A protein surface that mixes charged and nonpolar side chains along a strand poses a double problem: a partner must cover the nonpolar groups while compensating the polar ones for any water they lose. Such a site, flanked by a loop and a helix, was presented to a nanobody by the molybdopterin synthase sulfur carrier subunit of Flavobacterium. All structures and binding outcomes here were predicted by a model, and none was measured.

Target: MRVTLKYFGLLAEITHCPEESLELKADVTTLLGLKSAIENRFPAFQKTVYSIALNRSLCNDEVDLKEADVIAFLPPFAGG

Starting nanobody and first baseline: DVQLVESGGGLVQPGGSLRLSCAASGRTFSLYTMGWFRQAPGKEREFVVAIDKDGRTTDAVSLEGRFTISRDNAKNTVYLQINSLRPEDTAVYYCASVLDPPFYIPIKEREYDYWGQGTLVTVSS

Computed backbone of the complex, before any changes:
């Protein structure tokens, strides 16, 4: 399945890319699986606090991914 | 431990088609993700299309589906079919490979470990 990944703020500096599309392997079917894949791709994400939004909604739960989902990686709110 | 040799490049007219081949050495070809990249004069090398060990493919969206990859594991060969050729497709085309990684099909140049020397495709009148 193909998904769109968006990286914001500091995370975009780590990736050198604000947006990309990736074809996921058949065994990557959940948000947690995708999170692991991205941390493998960009190890610095493991040292960074961030939130994930699935199709514009912040998502704290393990959910299934679908074709053409948009996943955003958001740095922590910088209000302080 | 993988050697890649591209062939099939040449001069073609706009609107034509061309099939490139990439012959791989080694007994483990079937375990590799294979990709095609290209580099036009004065530009950075860019991703074209890739195929993983299980036959799953992905292509650069900007190329509008004109580029199709296939593989023949019995012949240790990957192919690139290029249709509806345009002058902007003029480039050196490179075959690349990497041991099939988990999670996603790689699309970045630095994610590929082994590279051929390239084959030139020229699209002109």
């Amino acid at each position: 399945m193909r998904v769109t990944l968006k990286y914001f703020g500091l995370l975009a500096e780590i990736t050198h890319c604000p947006e990309e599309s990736l074809e996921l392997k058949a065994d990557v079917t959940t948000l947690l699986g995708l999170k692991s894949a991205i941390e493998n791709r960009f190890p610095a994400f493991q040292k960074t606090v961030y939130s994930i939004a699935l199709n514009r909604s912040l998502c704290n739960d393990e959910v299934d991914l679908k074709e053409a989902d948009v996943i955003a990686f958001l740095p922590p709110f910088a209000g302080g | 431990d993988v050697q890649l040799v591209e062939s099939g490049g040449g001069l073609v007219q706009p609107g034509g088609s061309l099939r490139l081949s990439c012959a791989a050495s080694g007994r483990t070809f079937s375990l590799y993700t294979m990709g095609w990249f290209r580099q036009a004069p004065g530009k950075e090398r860019e991703f074209v299309v890739a195929i993983d060990k299980d036959g799953r493919t992905t292509d650069a969206v900007s190329l509008e589906g004109r580029f199709t990859i296939s593989r023949d594991n019995a012949k240790n060969t990957v192919y690139l079919q290029i249709n509806s050729l345009r002058p902007e497709d003029t480039a050196v085309y490179y075959c690349a490979s990497v041991l099939d990684p988990p999670f996603y099909i790689p699309i970045k140049e630095r994610e590929y470990d082994y590279w051929g020397q390239g084959t030139l495709v020229t699209v002109s009148s």

Residues were numbered sequentially along each chain, without an antibody numbering scheme.

The first candidate combined T58N, Y104D and E111D. In CDR2, T58 had hydrogen-bonded to target R2 and touched E23. In CDR3, Y104 had rested on target L22, L24 and R41, and E111 had paired with that arginine. Of the two designs, the better predicted binder was the baseline, by far. The variant could not be placed reliably. A carboxylate against leucines was a plausible cause, though no mutation was isolated.

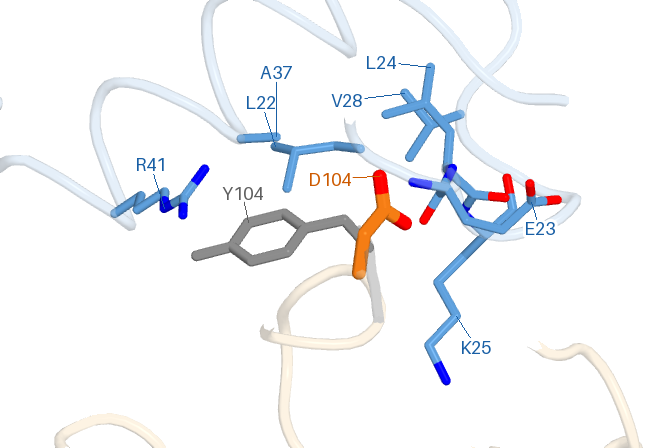
Y104D overlaid on the baseline pose near target L22, L24 and R41, with the old side chain gray, the new orange and target residues blue. Here and below, any dashes link polar atoms that lie close in one sampled model; some don't hold up in repeat predictions, and the text doesn't count them.

I107W enlarged a CDR3 side chain that lay against target L22. Set against the baseline, its predicted binding was far inferior. No dependable pose emerged, perhaps because the indole was too bulky to fit beside the strand.

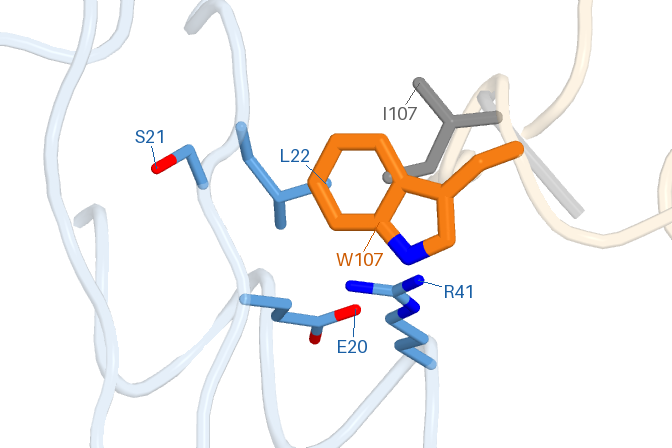
I107W overlaid on the baseline pose beside target E20, S21 and L22.

R56E reversed the charge of a CDR2 residue that formed a salt bridge with target E23 and touched A26. The nanobody's modelled hold was stronger, and this became the baseline. E56 lay against target K25 and A26 and hydrogen-bonded to the A26 backbone, suggesting that an acid suited the lysine's surroundings. The gain came although D59 lost its salt bridge to target R2, Y104 its packing against target L24, and I107 its packing against target L22.

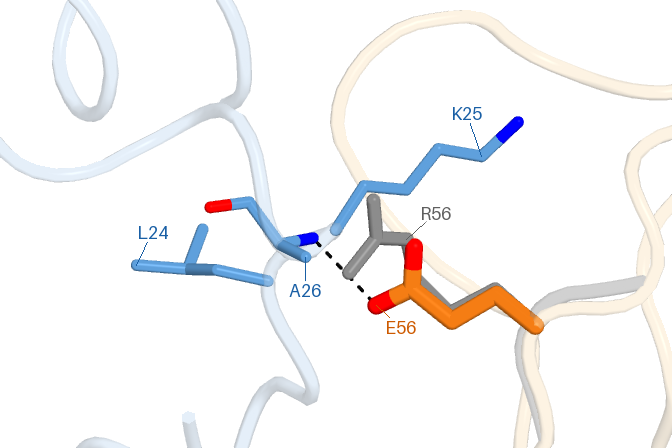
R56E near target K25 and A26, with the earlier binder overlaid on the new pose.

K108E reversed a CDR3 charge that only grazed target E20. Of the pair, the baseline was expected to bind better. E108 brushed target E20 and S21, while I107 gained contact with target R2 and S21. Repulsion between the neighboring glutamates may have outweighed that packing.

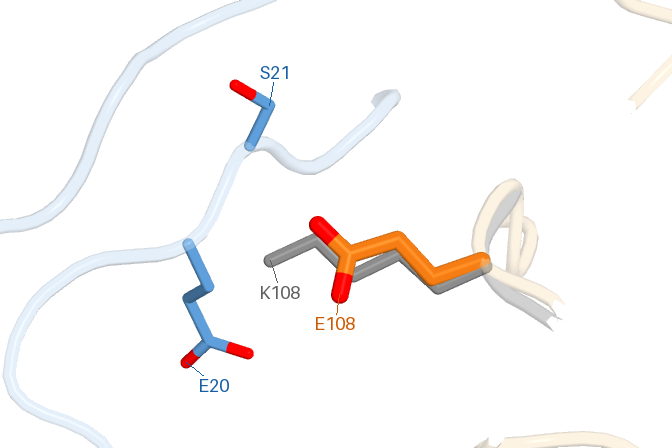
K108E near target E20 and S21, with the earlier binder overlaid on the new pose.

E111Q removed the charge from a residue that by now had no lasting target contact. Compared with the baseline, its computed binding was about the same, and the mutation was not kept. Q111 just reached target L22, consistent with a peripheral position that accepted a similarly shaped amide.

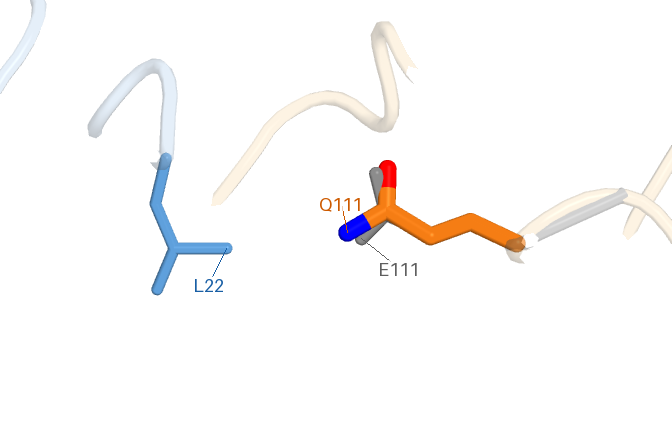
E111Q near target L22, with the earlier binder overlaid on the new pose.

E111I put a branched hydrocarbon in place of the same unengaged glutamate. The predicted hold was much weaker, with no reliable pose. Direct contacts did not explain this; given the tolerance of glutamine, the loop may have needed a polar or less rigid residue here.

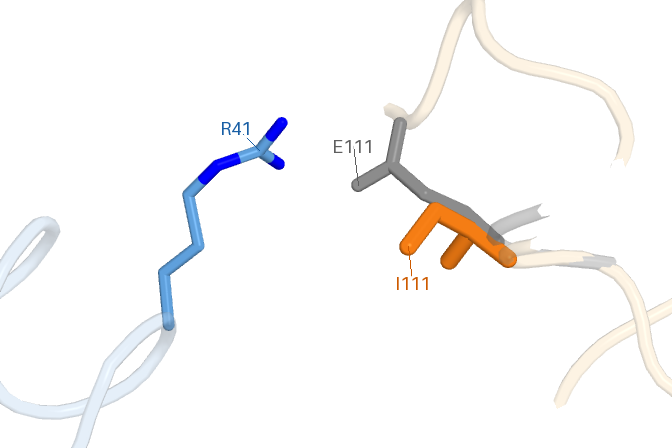
E111I overlaid on the baseline pose near target R41.

D59N, I105L and E111M came together. D59 had grazed target R2, and E111 had no steady partner, whereas I105 had lain against target E23 and K25, its backbone hydrogen-bonded to that of E23. Between variant and baseline, the prediction heavily favored the baseline. The variant found no convincing placement. Losing a strand-favoring isoleucine may have disturbed the backbone pairing, but the other mutations could also have contributed.

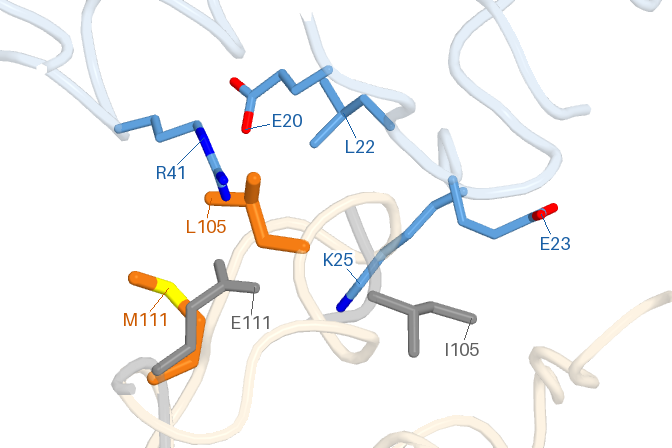
I105L and E111M overlaid on the baseline pose near target E23, K25 and R41.

D59E and Y104E lengthened the acid that skimmed target R2 and replaced the ring covering target L22 and R41. Against the baseline, modelled binding proved far inferior, and the pose was uncertain. As with Y104D, a charge on a partly nonpolar patch was a likely culprit, again untested alone.

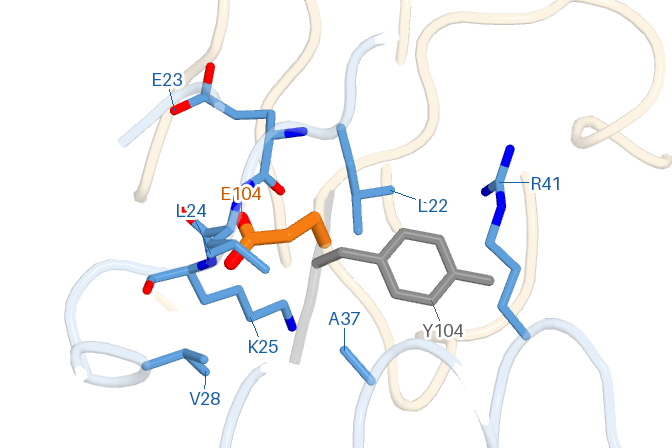
Y104E overlaid on the baseline pose near target L22 and R41.

I107Y and E111P altered, respectively, a residue in faint contact with target E23 and one without a regular partner. The expected hold was much weaker, and no trustworthy complex resulted. The ring may have crowded the strand, as proposed for tryptophan, or proline may have distorted CDR3.

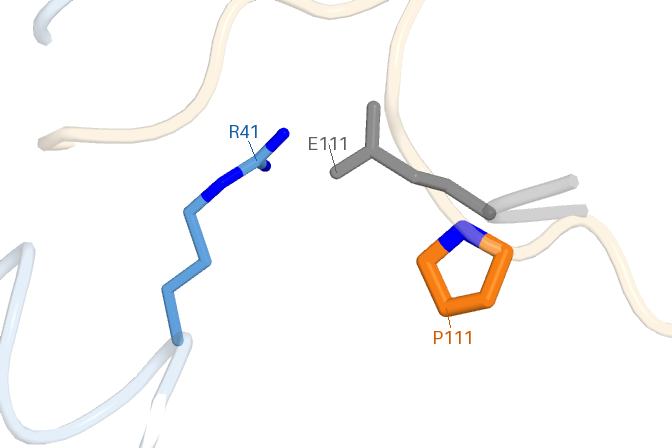
E111P overlaid on the baseline pose near target R41.

P102Q replaced a CDR3 proline that made no consistent target contact. Of the two, the baseline was the better predicted binder. Q102 grazed target K25, but the nanobody's P101 lost its backbone hydrogen bond to that lysine. The proline had probably helped to orient its neighbor.

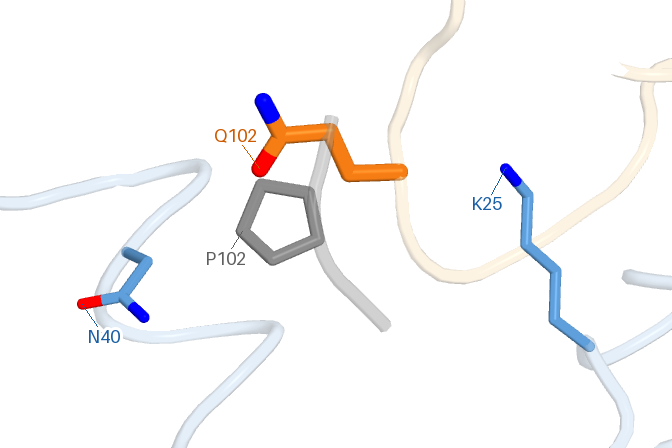
P102Q beside target K25 and N40.

Another candidate carried F103Y, I107V and E111Q. F103 had touched target A37 and paired backbone to backbone with K25; I107 had brushed target E23, and E111 had no steady contact. Relative to the baseline, computed binding was inferior. Y103 kept the backbone bond and spread over target V28, S36, A37 and N40, while V107 had no lasting contact and Q111 skimmed target R41. These contacts offered no clear explanation for the loss.

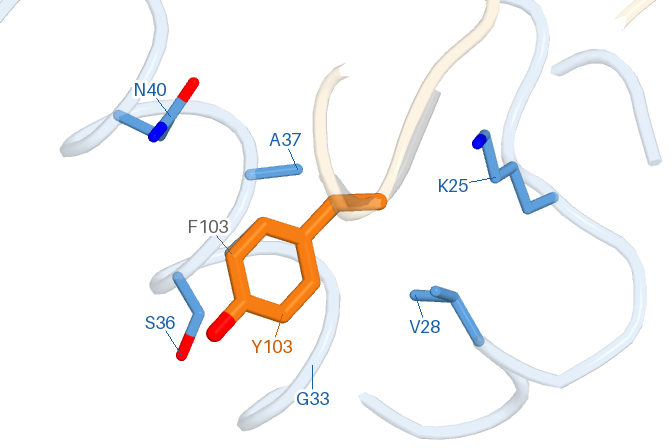
F103Y among target K25, V28, S36, A37 and N40.

D52E added a methylene to a CDR2 acid that rested against target K25 in a salt bridge. The predicted hold was much weaker. E52 kept the bridge, and K108 gained a hydrogen bond to the backbone of target S21, but E56 lost its contacts with target K25 and A26, including the hydrogen bond. The longer acid apparently displaced a useful neighbor.

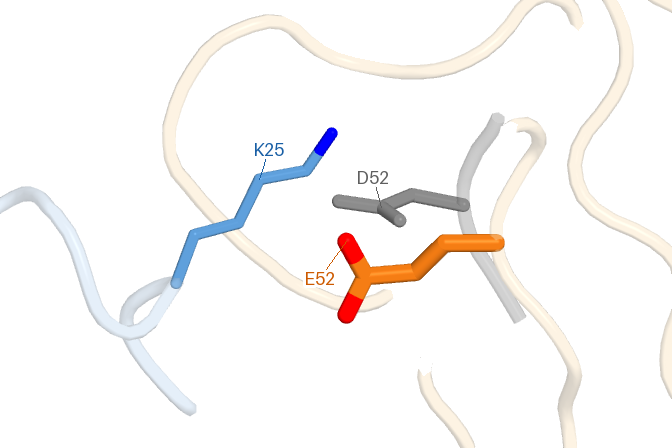
D52E beside target K25.

D52S and P106S removed that same salt-bridging acid and a CDR3 proline with no persistent target contact. Of the two designs, the variant was predicted to bind better, and both mutations entered the baseline. S52 only grazed target K25, and S106 had no steady partner. With the nanobody's E56 and D100 near that lysine, a third acid may have been dispensable, although a change in loop flexibility could equally have accounted for the gain.

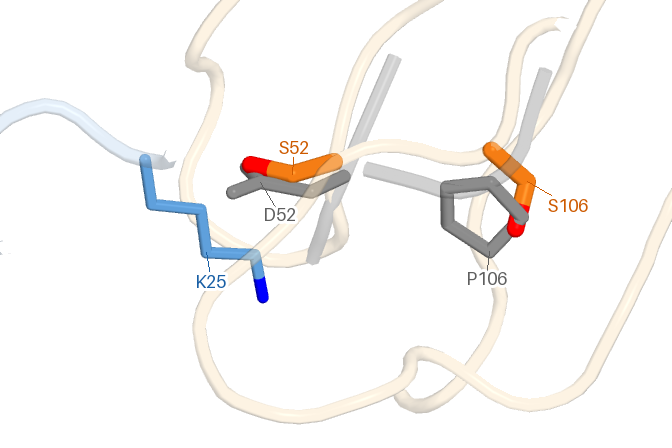
D52S and P106S with target K25.

F103W and Y104F changed adjacent rings, the first then touching target V28, S36, A37 and N40, the second target L22 and R41. Set beside the baseline, the variant's modelled binding was inferior. W103 retained the backbone bond to target K25 but no longer lay against S36 or N40, while F104 kept the tyrosine's contacts. This hinted at a poorly fitting indole, without excluding a role for the lost hydroxyl.

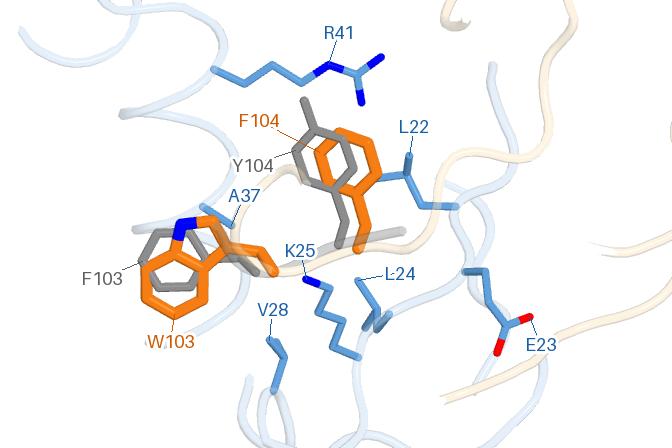
F103W and Y104F near target L22, V28, A37 and R41.

E56D and Y104V shortened the acid against target K25 and A26 and removed the ring from target L22 and R41. The computed hold was essentially unchanged, so the baseline stood. D56 kept its packing without the hydrogen bond to target A26, and V104 touched target L22 but not R41. Nonpolar cover for the leucine may thus have mattered more than aromaticity.

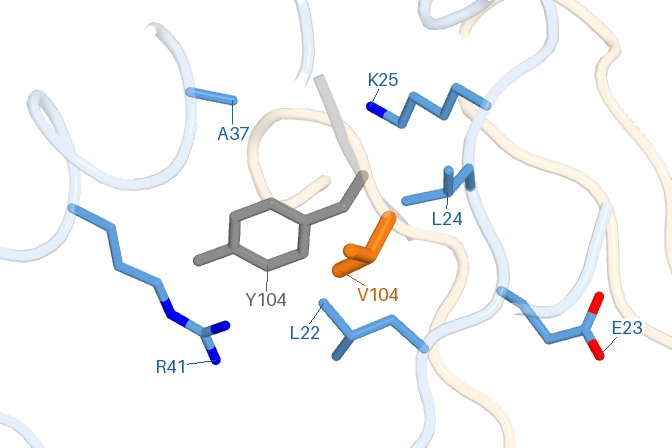
Y104V near target L22 and R41.

D100P, P102G and F103R fell within one stretch of CDR3. D100 had formed a salt bridge with target K25, P102 now touched target N40, and F103 had bonded to the target's K25 backbone while lying against V28, S36, A37 and N40. The better predicted binder was the baseline, by a wide margin. The variant had no credible pose; the lost charge pair, altered backbone and replaced ring could each have been responsible.

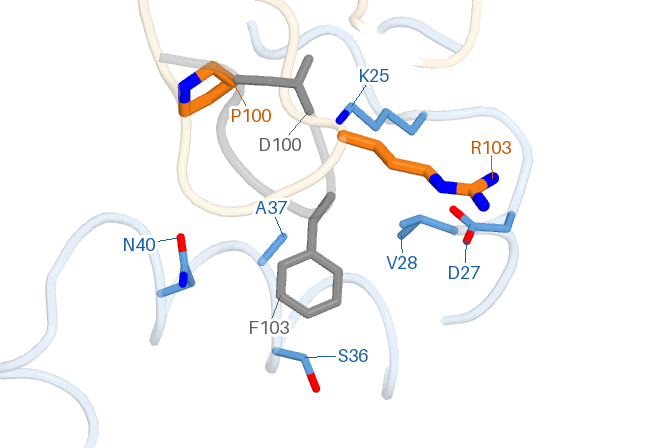
F103R and D100P overlaid on the baseline pose near target K25, V28 and A37.

E56R restored the original arginine where glutamate touched target K25 and hydrogen-bonded to A26. Against the baseline, its expected binding was far inferior, with no reliable placement. Repulsion from target K25 was a likely reason. The starting design had accommodated arginine, possibly because its D52 helped to offset the positive charge.

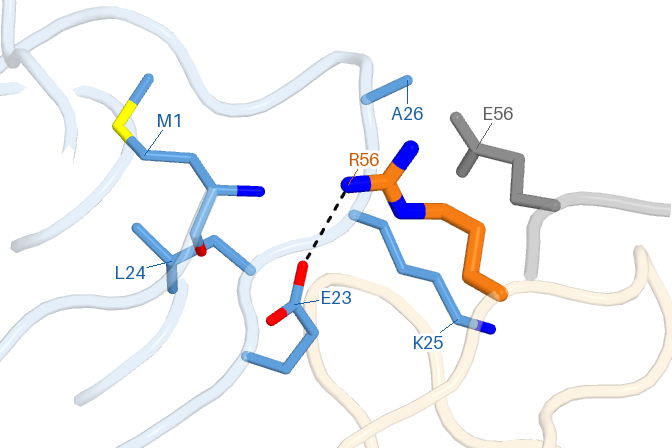
E56R near target E23, K25 and A26.

L31R, L99R and I107V changed two leucines, in CDR1 and CDR3, that lacked steady target contacts, and an isoleucine that grazed target R2 and E23. The predicted hold was stronger, and all three were kept. Neither arginine engaged the target consistently. V107 settled against target E23, while I105 ceased to pack there. The contacts did not identify the cause, and I107V had also appeared in a losing candidate, so no single mutation could take the credit.

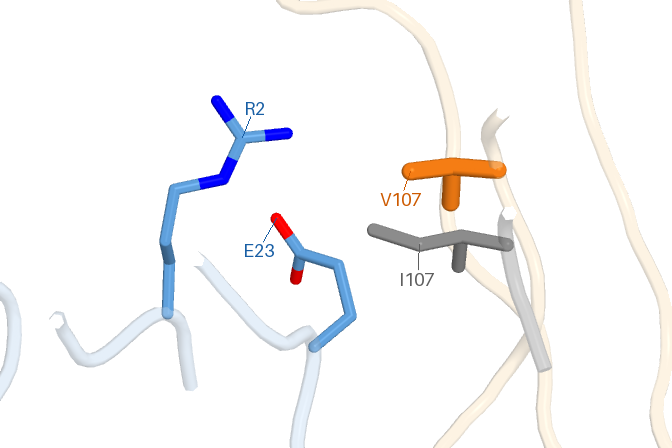
I107V beside target R2 and E23.

This candidate was the best overall, carrying L31R, D52S, R56E, L99R, P106S and I107V. It was predicted to bind far better than the start, with moderate confidence in the modelled interface.

Final nanobody: DVQLVESGGGLVQPGGSLRLSCAASGRTFSRYTMGWFRQAPGKEREFVVAISKDGETTDAVSLEGRFTISRDNAKNTVYLQINSLRPEDTAVYYCASVRDPPFYISVKEREYDYWGQGTLVTVSS

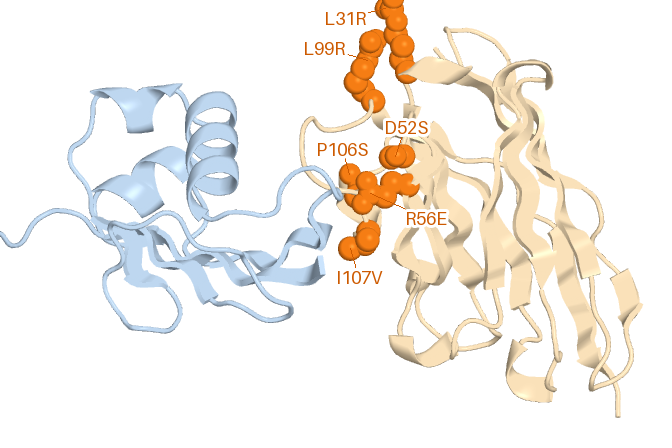
The final complex, with the target pale blue, the binder pale orange and side chains that differ from the start as orange spheres.

The predictions favored a CDR3 that paired with the target's backbone, F103 with target K25 and I105 with target E23. Phenylalanine was preferred at 103, where it finally lay among target L22, L24, L34, A37, I38 and R41. Position 104 appeared to need an uncharged side chain covering target L22, and 107 a compact aliphatic one. Around target K25, the favored arrangement comprised a salt bridge from D100, a backbone hydrogen bond from P101 with proline retained at 102, and an acid at 56. T58 added a hydrogen bond to target E23.

As single mutations, the predictions disfavored glutamate at 52 or 108, arginine at 56, glutamine at 102, tryptophan at 107 and isoleucine at 111. Acids at 104 and replacements at 103 or 105 also fared poorly, though they were tried only in combination. On balance, the predictions favored backbone pairing, closely fitted nonpolar side chains beside it, and acids that reached target K25 without crowding one another.